Reading a minibinder's interface with FabZ

The starting design is a 63-residue minibinder with two helices joined by a long loop. Its first helix lays a row of mostly aromatic side chains against the target, the loop runs alongside a target strand, and the second helix adds scattered contacts. The target is FabZ, a 3-hydroxyacyl-[acyl-carrier-protein] dehydratase from Planctomycetota.

Target sequence: MRWFWIDRFTEFVSGSHATAVKGVSLAEDHLHDHFLGYPIMPNSLCCEGMAQAGGLLISEHYGFGELVVLAKLSKAKFTGRVRPGETLTYKVTADWIRNDSAQVSGVATVGDRPHGEVQILFARMGEEMAQQMGARLFRPTDLRHWLNLVGVFEVGVKQDGTRLKREDYPLDEVAVT

Starting binder sequence: GDESYLELLFKFWSEFFYELFYEAFKRRRENGDDDDDQEVEINEKTERIFEKYFKKFIEELKQ

Here is the predicted structure of the unmutated complex.
């Protein structure tokens, strides 16, 4: 699982916002990549964690029929350090959602201590565009394992408070063409 | 080859973010300073780095 940079959601509100957490452990390889004795959580991986949380928020809005891709990083600002034994909290908010794109703001904290702010533009990569590029298609069933690991359906709700139901999404079958 | 769409997408994001943050990350590790604030400058270099890894991602999806 080398590319999962969030551990789980603690809040997920469709079309609106989500909160995810990432525990930082001394055993993590990426903390030791560049020098001995100074293990810190890289800001790039915090940014990626917020991109993963925001991407899932926006992809759910579009029904998990496609996975949105990062189209632009508009802001990335970080203060201080995050060390082993601390837990990052990522709050991601959909600033706006359009038919083909969305903007997400992310805020990273450790407890009450601010750590980072990002702003990310996501775009839909639809089936027609992937075929025009000669690229293989995204398959919604590829999300099933990730969504189970990070708990989207354990905590996810619509804005009216009703729960998100896994069976309402195309996560169990490959699209037939 | 055998990598899923999701693995390739995350590889793209990781490589993009890693290169974008590289100088700040390196300085922060060398300095060890608690006042180590960082704002990533979003400019033409950012767009070049993005396009480099996006093209790589698309090429890997063709396989």

Every structure and binding effect described here is computed, and none is measured. Each round makes one or more swaps in the template, the best design so far, and is judged against it. Swaps always refer to the binder.

Round 1 tries F16L+R28Y+K62R, which on a quick computed pass seems to hurt binding. Binder F16 rests against target L70 and L73, whereas the smaller leucine only grazes L70. The new Y28 brushes target R81, and R62 gains a hydrogen bond to target Q132. Lost hydrophobic cover at position 16 is a plausible cost, though the three swaps cannot be separated. The template stays.

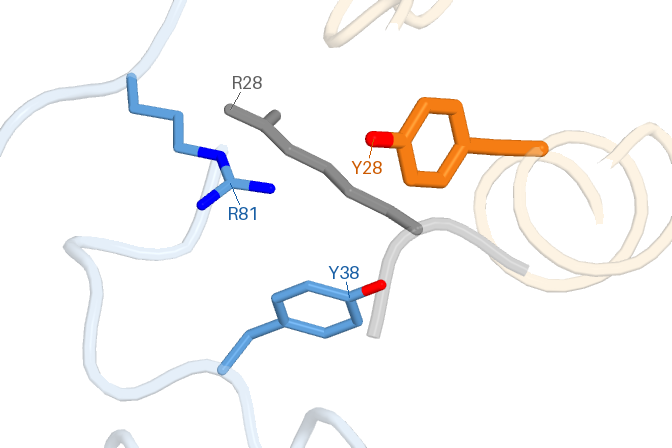
R28Y near target Y38 and R81, with the old binder laid onto the new pose; in close-ups the old side chain is gray, the new one orange and target residues blue. These views use one predicted model apiece and draw its polar contacts as dashes; a bond that most other predictions lack is treated as absent in the text.

In round 2, per the model, V40I probably leaves recognition of the target intact. Valine and isoleucine at this loop position both touch target A76 and pair with its backbone. Backbone pairing needs no particular side chain, which may be why the extra carbon matters little. The swap is not kept.

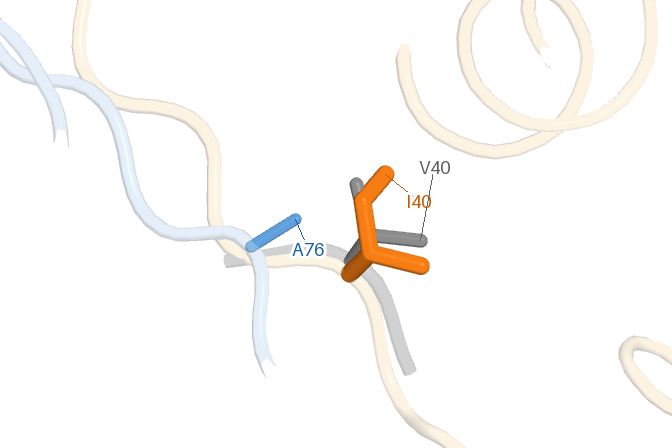
V40I beside target A76.

Round 3 makes E7Q, and predicted engagement of the target is about unchanged. Glutamine lies against target W3 in the first helix just as glutamate does, suggesting that this contact does not need the negative charge. The template keeps E7.

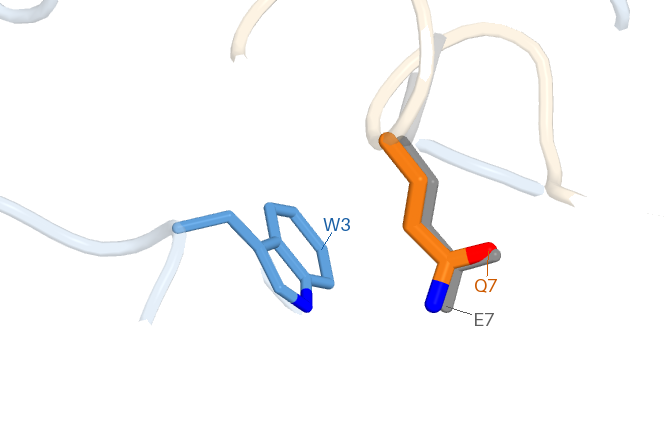
E7Q beside target W3.

Round 4, Y5F, looks binding-neutral in the prediction. Near the start of the first helix, the binder's tyrosine touches target L137 and F138. Phenylalanine retains these and adds target L67 and M125. The hydroxyl appears dispensable, but the wider contact brings no clear gain, and the swap is set aside.

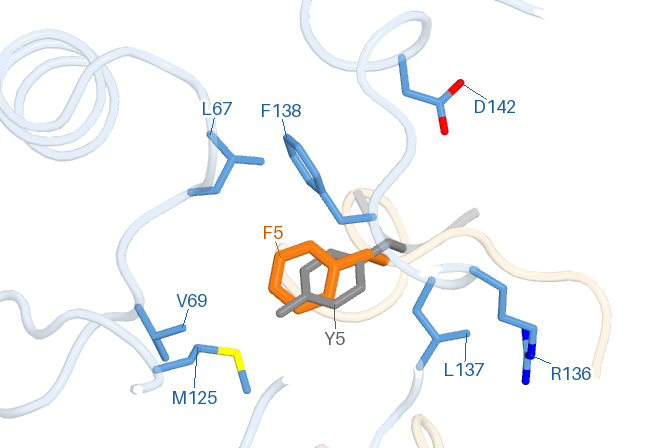
Y5F among target L67, M125, L137, F138 and their neighbors.

In round 5, the model suggests that L9E+D33Y+Q38R impairs recognition. Binder L9 sits on target L67 and V69, and glutamate only skims this greasy patch, a poor place for a charge. In the loop, R38 loses the hydrogen bond Q38 makes to target N43, along with the backbone pairing to target F78. Position 33 has no lasting contact either way. Either loss could be responsible, and nothing is kept.

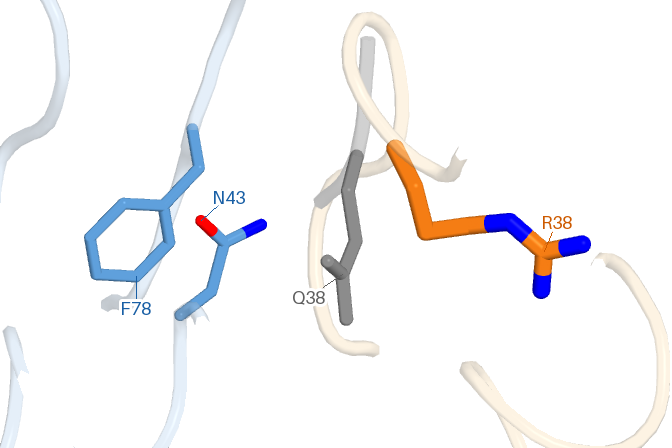
Q38R with target N43 and F78.

With E3G in round 6, computed engagement persists at about the same level. This residue precedes the first helix and hydrogen-bonds to target R136 through its backbone, which glycine can do equally well. The template is unchanged.

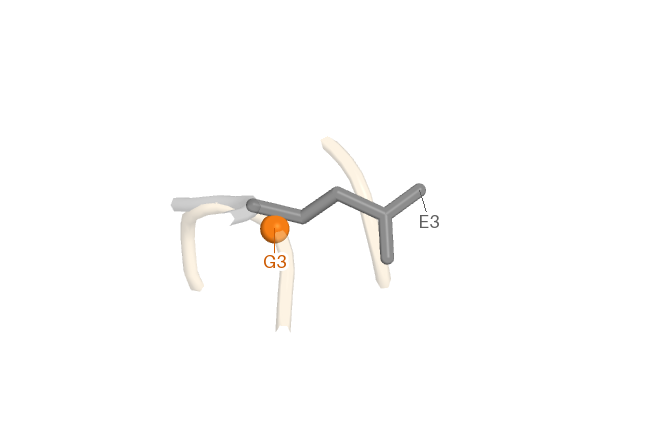
E3G, with no target residue close enough to be drawn.

Round 7 tries F10Y+F21Y+L61I, which is predicted to hurt binding badly. The variant cannot be placed reliably, so only the old contacts are available. Binder F10 nestles among target W3, F4, Q52 and W146, and F21 among target N43, S44, C47 and F78. L61, in the second helix, meets target A135 and R136. A hydroxyl added to an enclosed ring needs both room and a polar partner, so either tyrosine could be costly, but that is conjecture. All three swaps are dropped.

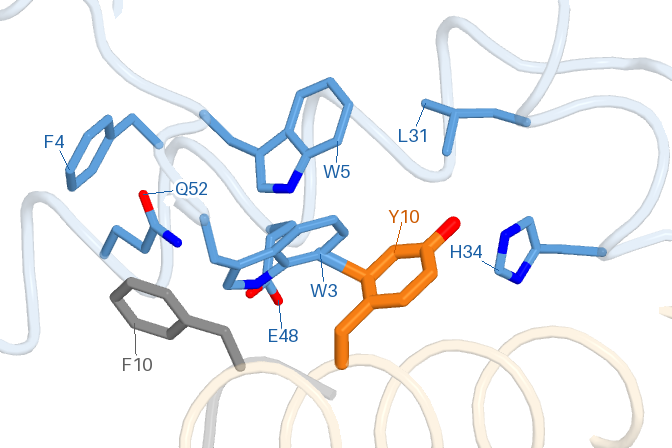
F10Y amid target W3, F4, E48, Q52 and nearby residues.

In round 8, F12I probably impairs recognition, according to the model. Binder F12 only brushes target L70, and isoleucine makes no lasting contact. Elsewhere, binder L9 leaves target V69, S14 loses its hydrogen bond to target E48, and I42 leaves target L73, although a few other contacts form. Such scattered changes suggest that the ring helps seat the helix. F12 stays.

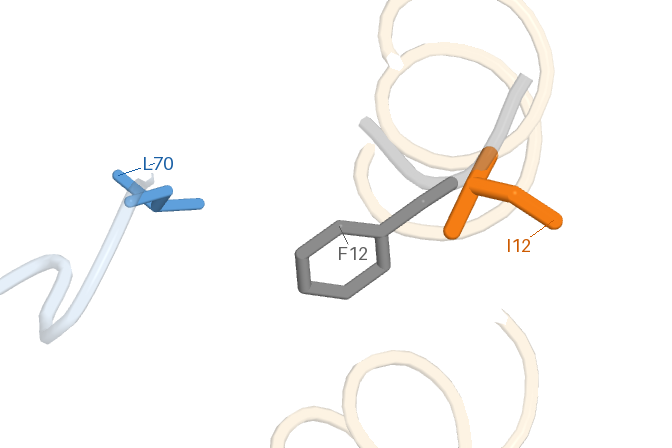
F12I beside target L70.

Round 9 brings Y5M+Y18R+G32E, and modelled engagement holds about steady. Methionine keeps target L137 and F138 and also reaches L67 and R136, so a flexible hydrophobic chain seems able to replace the ring. Position 18 remains marginal, near target S44, and loop position 32 stays clear of the target. None is carried forward.

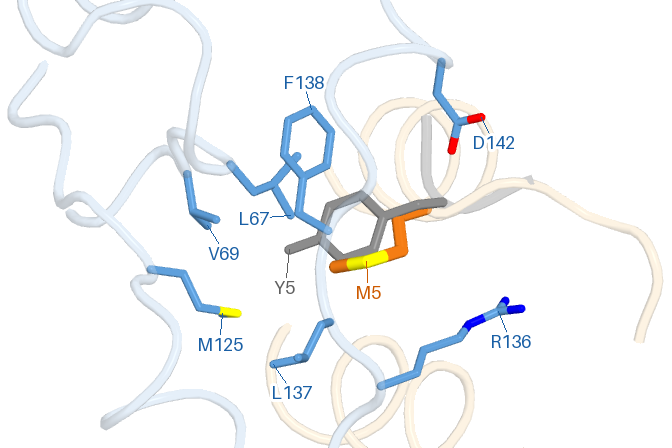
Y5M among target L67, R136, L137, F138 and their neighbors.

Round 10, L6Y+L20S+D37Q, seems to hurt predicted binding severely. No dependable arrangement of the complex emerges. In the template, binder L6 leans on target W146, L20 grazes target L73, and D37 touches target T79. Tyrosine might crowd the first site, and serine is a poorer helix former than leucine, but the contacts cannot identify the cause. The template stands.

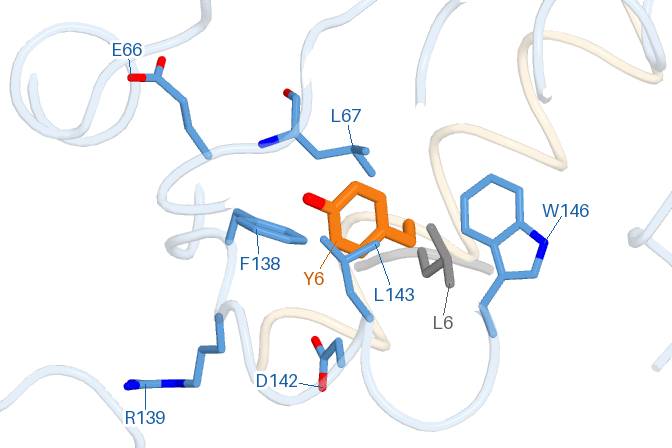
L6Y near target L67, F138, L143 and W146, with the variant laid onto the earlier design's pose.

In round 11, per the model, W13T probably enhances recognition. The tryptophan, midway along the first helix, spreads across target A51, Q52, L70 and F122. Threonine keeps only L70 from that set but hydrogen-bonds to target E48, while binder S14 gives up its own bond to E48. A small side chain with both a hydroxyl and a methyl may suit this partly polar spot better than a bulky ring, despite touching less. This variant becomes the template.

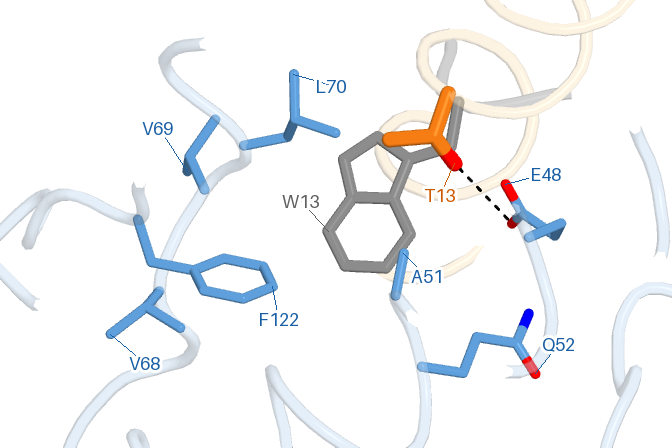
W13T with target E48, A51, Q52, L70, F122 and nearby residues.

Round 12 makes F16I+F17Y+F21Y, and predicted engagement falls sharply. The variant's position on the target is too uncertain to read. The swaps remove the binder ring covering target L70 and L73 and add hydroxyls to two well-surrounded rings, including F17, which meets target S44, C47, E48, A51, L70 and L73. F21Y has now appeared in two large losses, though never alone. Nothing is kept.

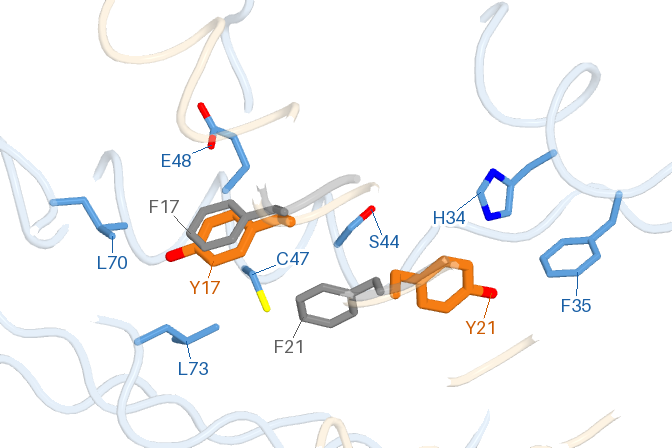
F17Y and F21Y near target H34, F35, S44, C47, E48, L70 and L73.

Round 13 repeats Y5F on the current template, and it seems binding-neutral in the calculation. Here the binder's tyrosine rests on target F138, while phenylalanine also reaches L67, R136, L137 and D142. However, binder L9 slips off target L67 and V69, and T13 off target L70, so gains and losses may cancel. The template keeps Y5.

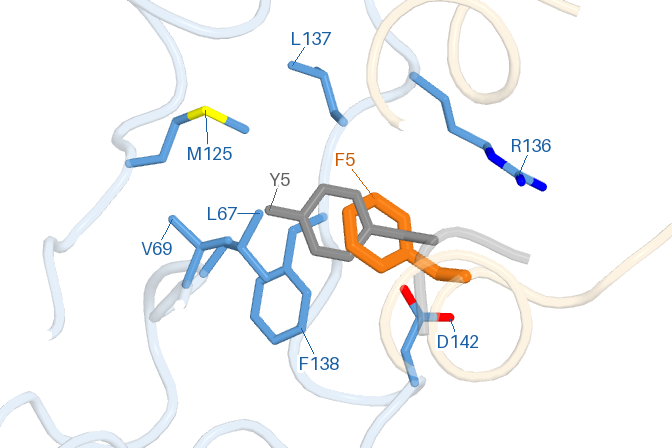
Y5F with target L67, R136, L137, F138, D142 and their neighbors.

In round 14, the model indicates that F16Y+Q38I+V40I improves recognition. Binder I38 gives up the hydrogen bond to target N43 but keeps the backbone pairing with target F78 and now lies against that residue. I40 holds target A76 as valine did, while Y16 touches target L70 and L73 only lightly. Isoleucine favors extended backbones, so it may suit a loop that pairs like a strand. V40I was neutral alone earlier, which points tentatively toward the other swaps. All three enter the template.

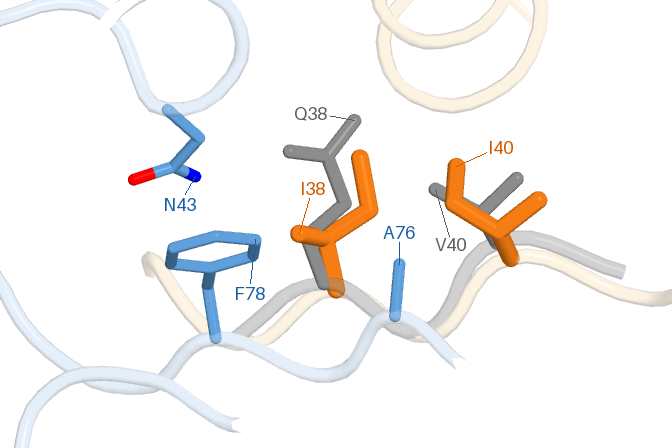
Q38I and V40I with target N43, A76 and F78.

Round 15 tries Y5F+S14I+L61V, and computed engagement intensifies. Binder F5 trades tyrosine's hydrogen bonds with target L67 and L137 for nonpolar contact with target M125 and M133, while keeping F138. I14 replaces a backbone hydrogen bond to target E48 with side-chain contact against W3 and E48. V61 settles on target M133, where leucine only grazed M125 and L137. Better hydrophobic fit is a reasonable reading, but Y5F was twice neutral alone and no swap can take sole credit. All three are carried forward.

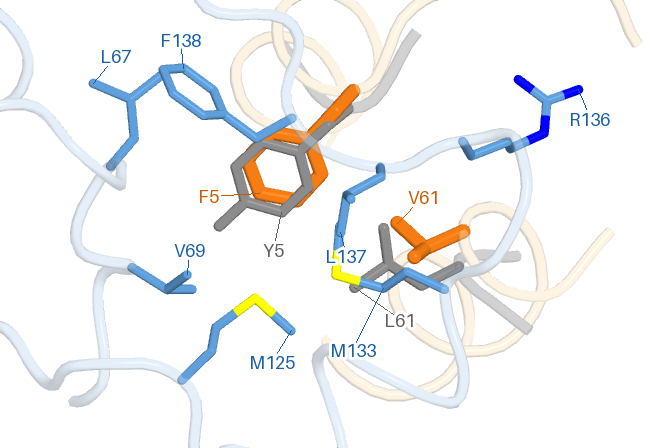
Y5F and L61V around target M125, M133, L137, F138 and nearby residues.

Round 16, F17Q+I38L+K62S, is expected to weaken binding. Glutamine at binder position 17 touches target C47 and hydrogen-bonds to E48, but abandons S44, A51, L70 and L73. L38 keeps the backbone pairing with target F78 without resting against it, and S62 loses lysine's contact with target Q132. The new hydrogen bond apparently cannot offset these combined losses. The template stays.

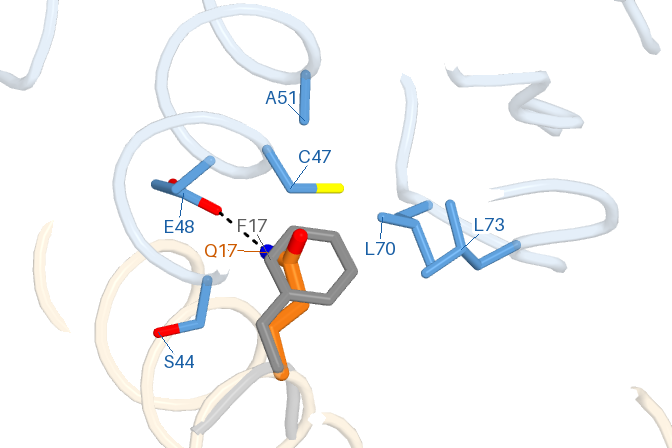
F17Q with target S44, C47, E48, A51, L70 and L73.

In round 17, per the model, I14V+F17Y+R29F probably impairs recognition greatly. Binder V14 keeps target W3 and E48 and adds L45, Y17 has the same neighbors as phenylalanine, and F29 makes no lasting contact. Binder G1 and E3 lose their backbone bonds to target R136, and E7 leaves target W3. These changes do not readily explain so large a drop. A poorly accommodated hydroxyl at position 17 would fit both this round and round 12, but remains an inference. The swaps are dropped.

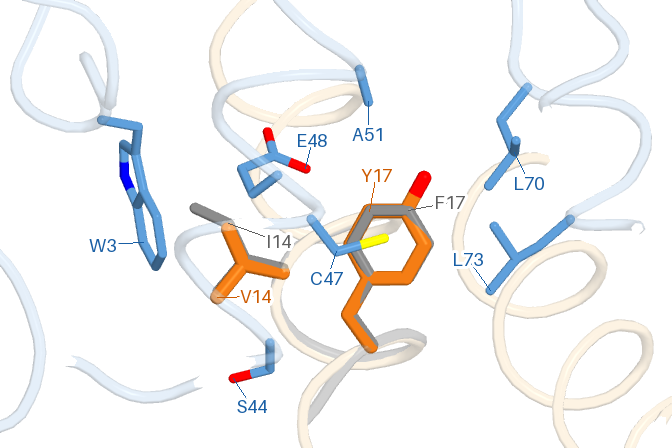
F17Y and I14V with target W3, S44, C47, E48, A51, L70 and L73.

With F10L in round 18, predicted engagement persists essentially unchanged. Leucine reaches the same target W3, F4, Q52 and W146 as phenylalanine, suggesting that this pocket needs nonpolar filling more than an aromatic ring. The template keeps F10.

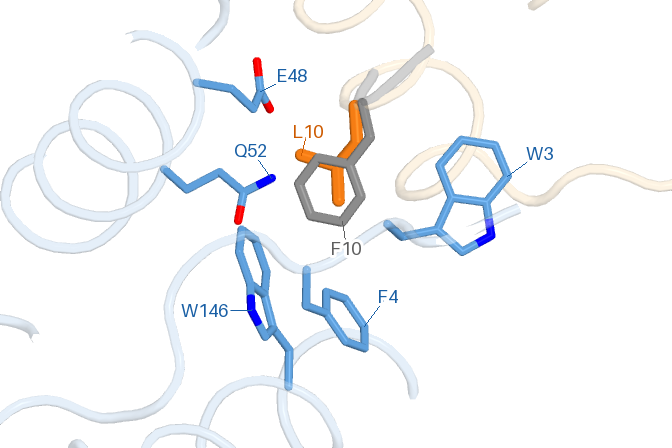
F10L among target W3, F4, E48, Q52 and W146.

The best design overall is the template from round 15, carrying Y5F+W13T+S14I+F16Y+Q38I+V40I+L61V. Its interface is confidently modelled, and its predicted binding is far better than that of the starting design.

Final binder sequence: GDESFLELLFKFTIEYFYELFYEAFKRRRENGDDDDDIEIEINEKTERIFEKYFKKFIEEVKQ

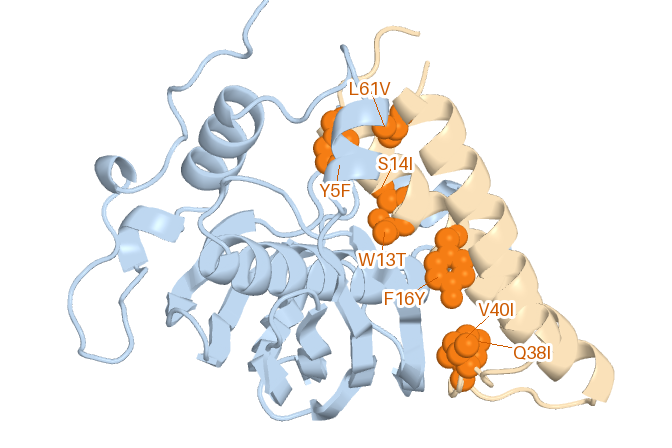
The whole final complex, with the target pale blue, the binder pale orange and side chains that differ from the start as orange spheres.

For this target, the predictions favor a first helix with a largely nonpolar face. That means phenylalanine or leucine at binder position 10 near target W3 and W146, leucines at 6 and 9, and phenylalanines at 17 and 21 around target S44 and C47. F12 is worth keeping despite its modest contact with target L70. At binder position 13, threonine bonded to target E48 is preferred to tryptophan, the one improvement traced to a single swap.

The predictions also favor a loop that pairs its backbone with target A76 and F78, with valine or isoleucine at binder position 40. Isoleucines at 14 and 38, tyrosine at 16 and valine at 61 belong to improved combinations, though their separate worth is unknown. Binder position 5 accepts several large hydrophobic side chains, and positions 3 and 7 can lose their charge.

What the predictions discourage, always on evidence from combined swaps, is tyrosine at binder positions 6, 10, 17 or 21, glutamine at 17, a charge at 9 or 38, and an aliphatic replacement for the ring at 16.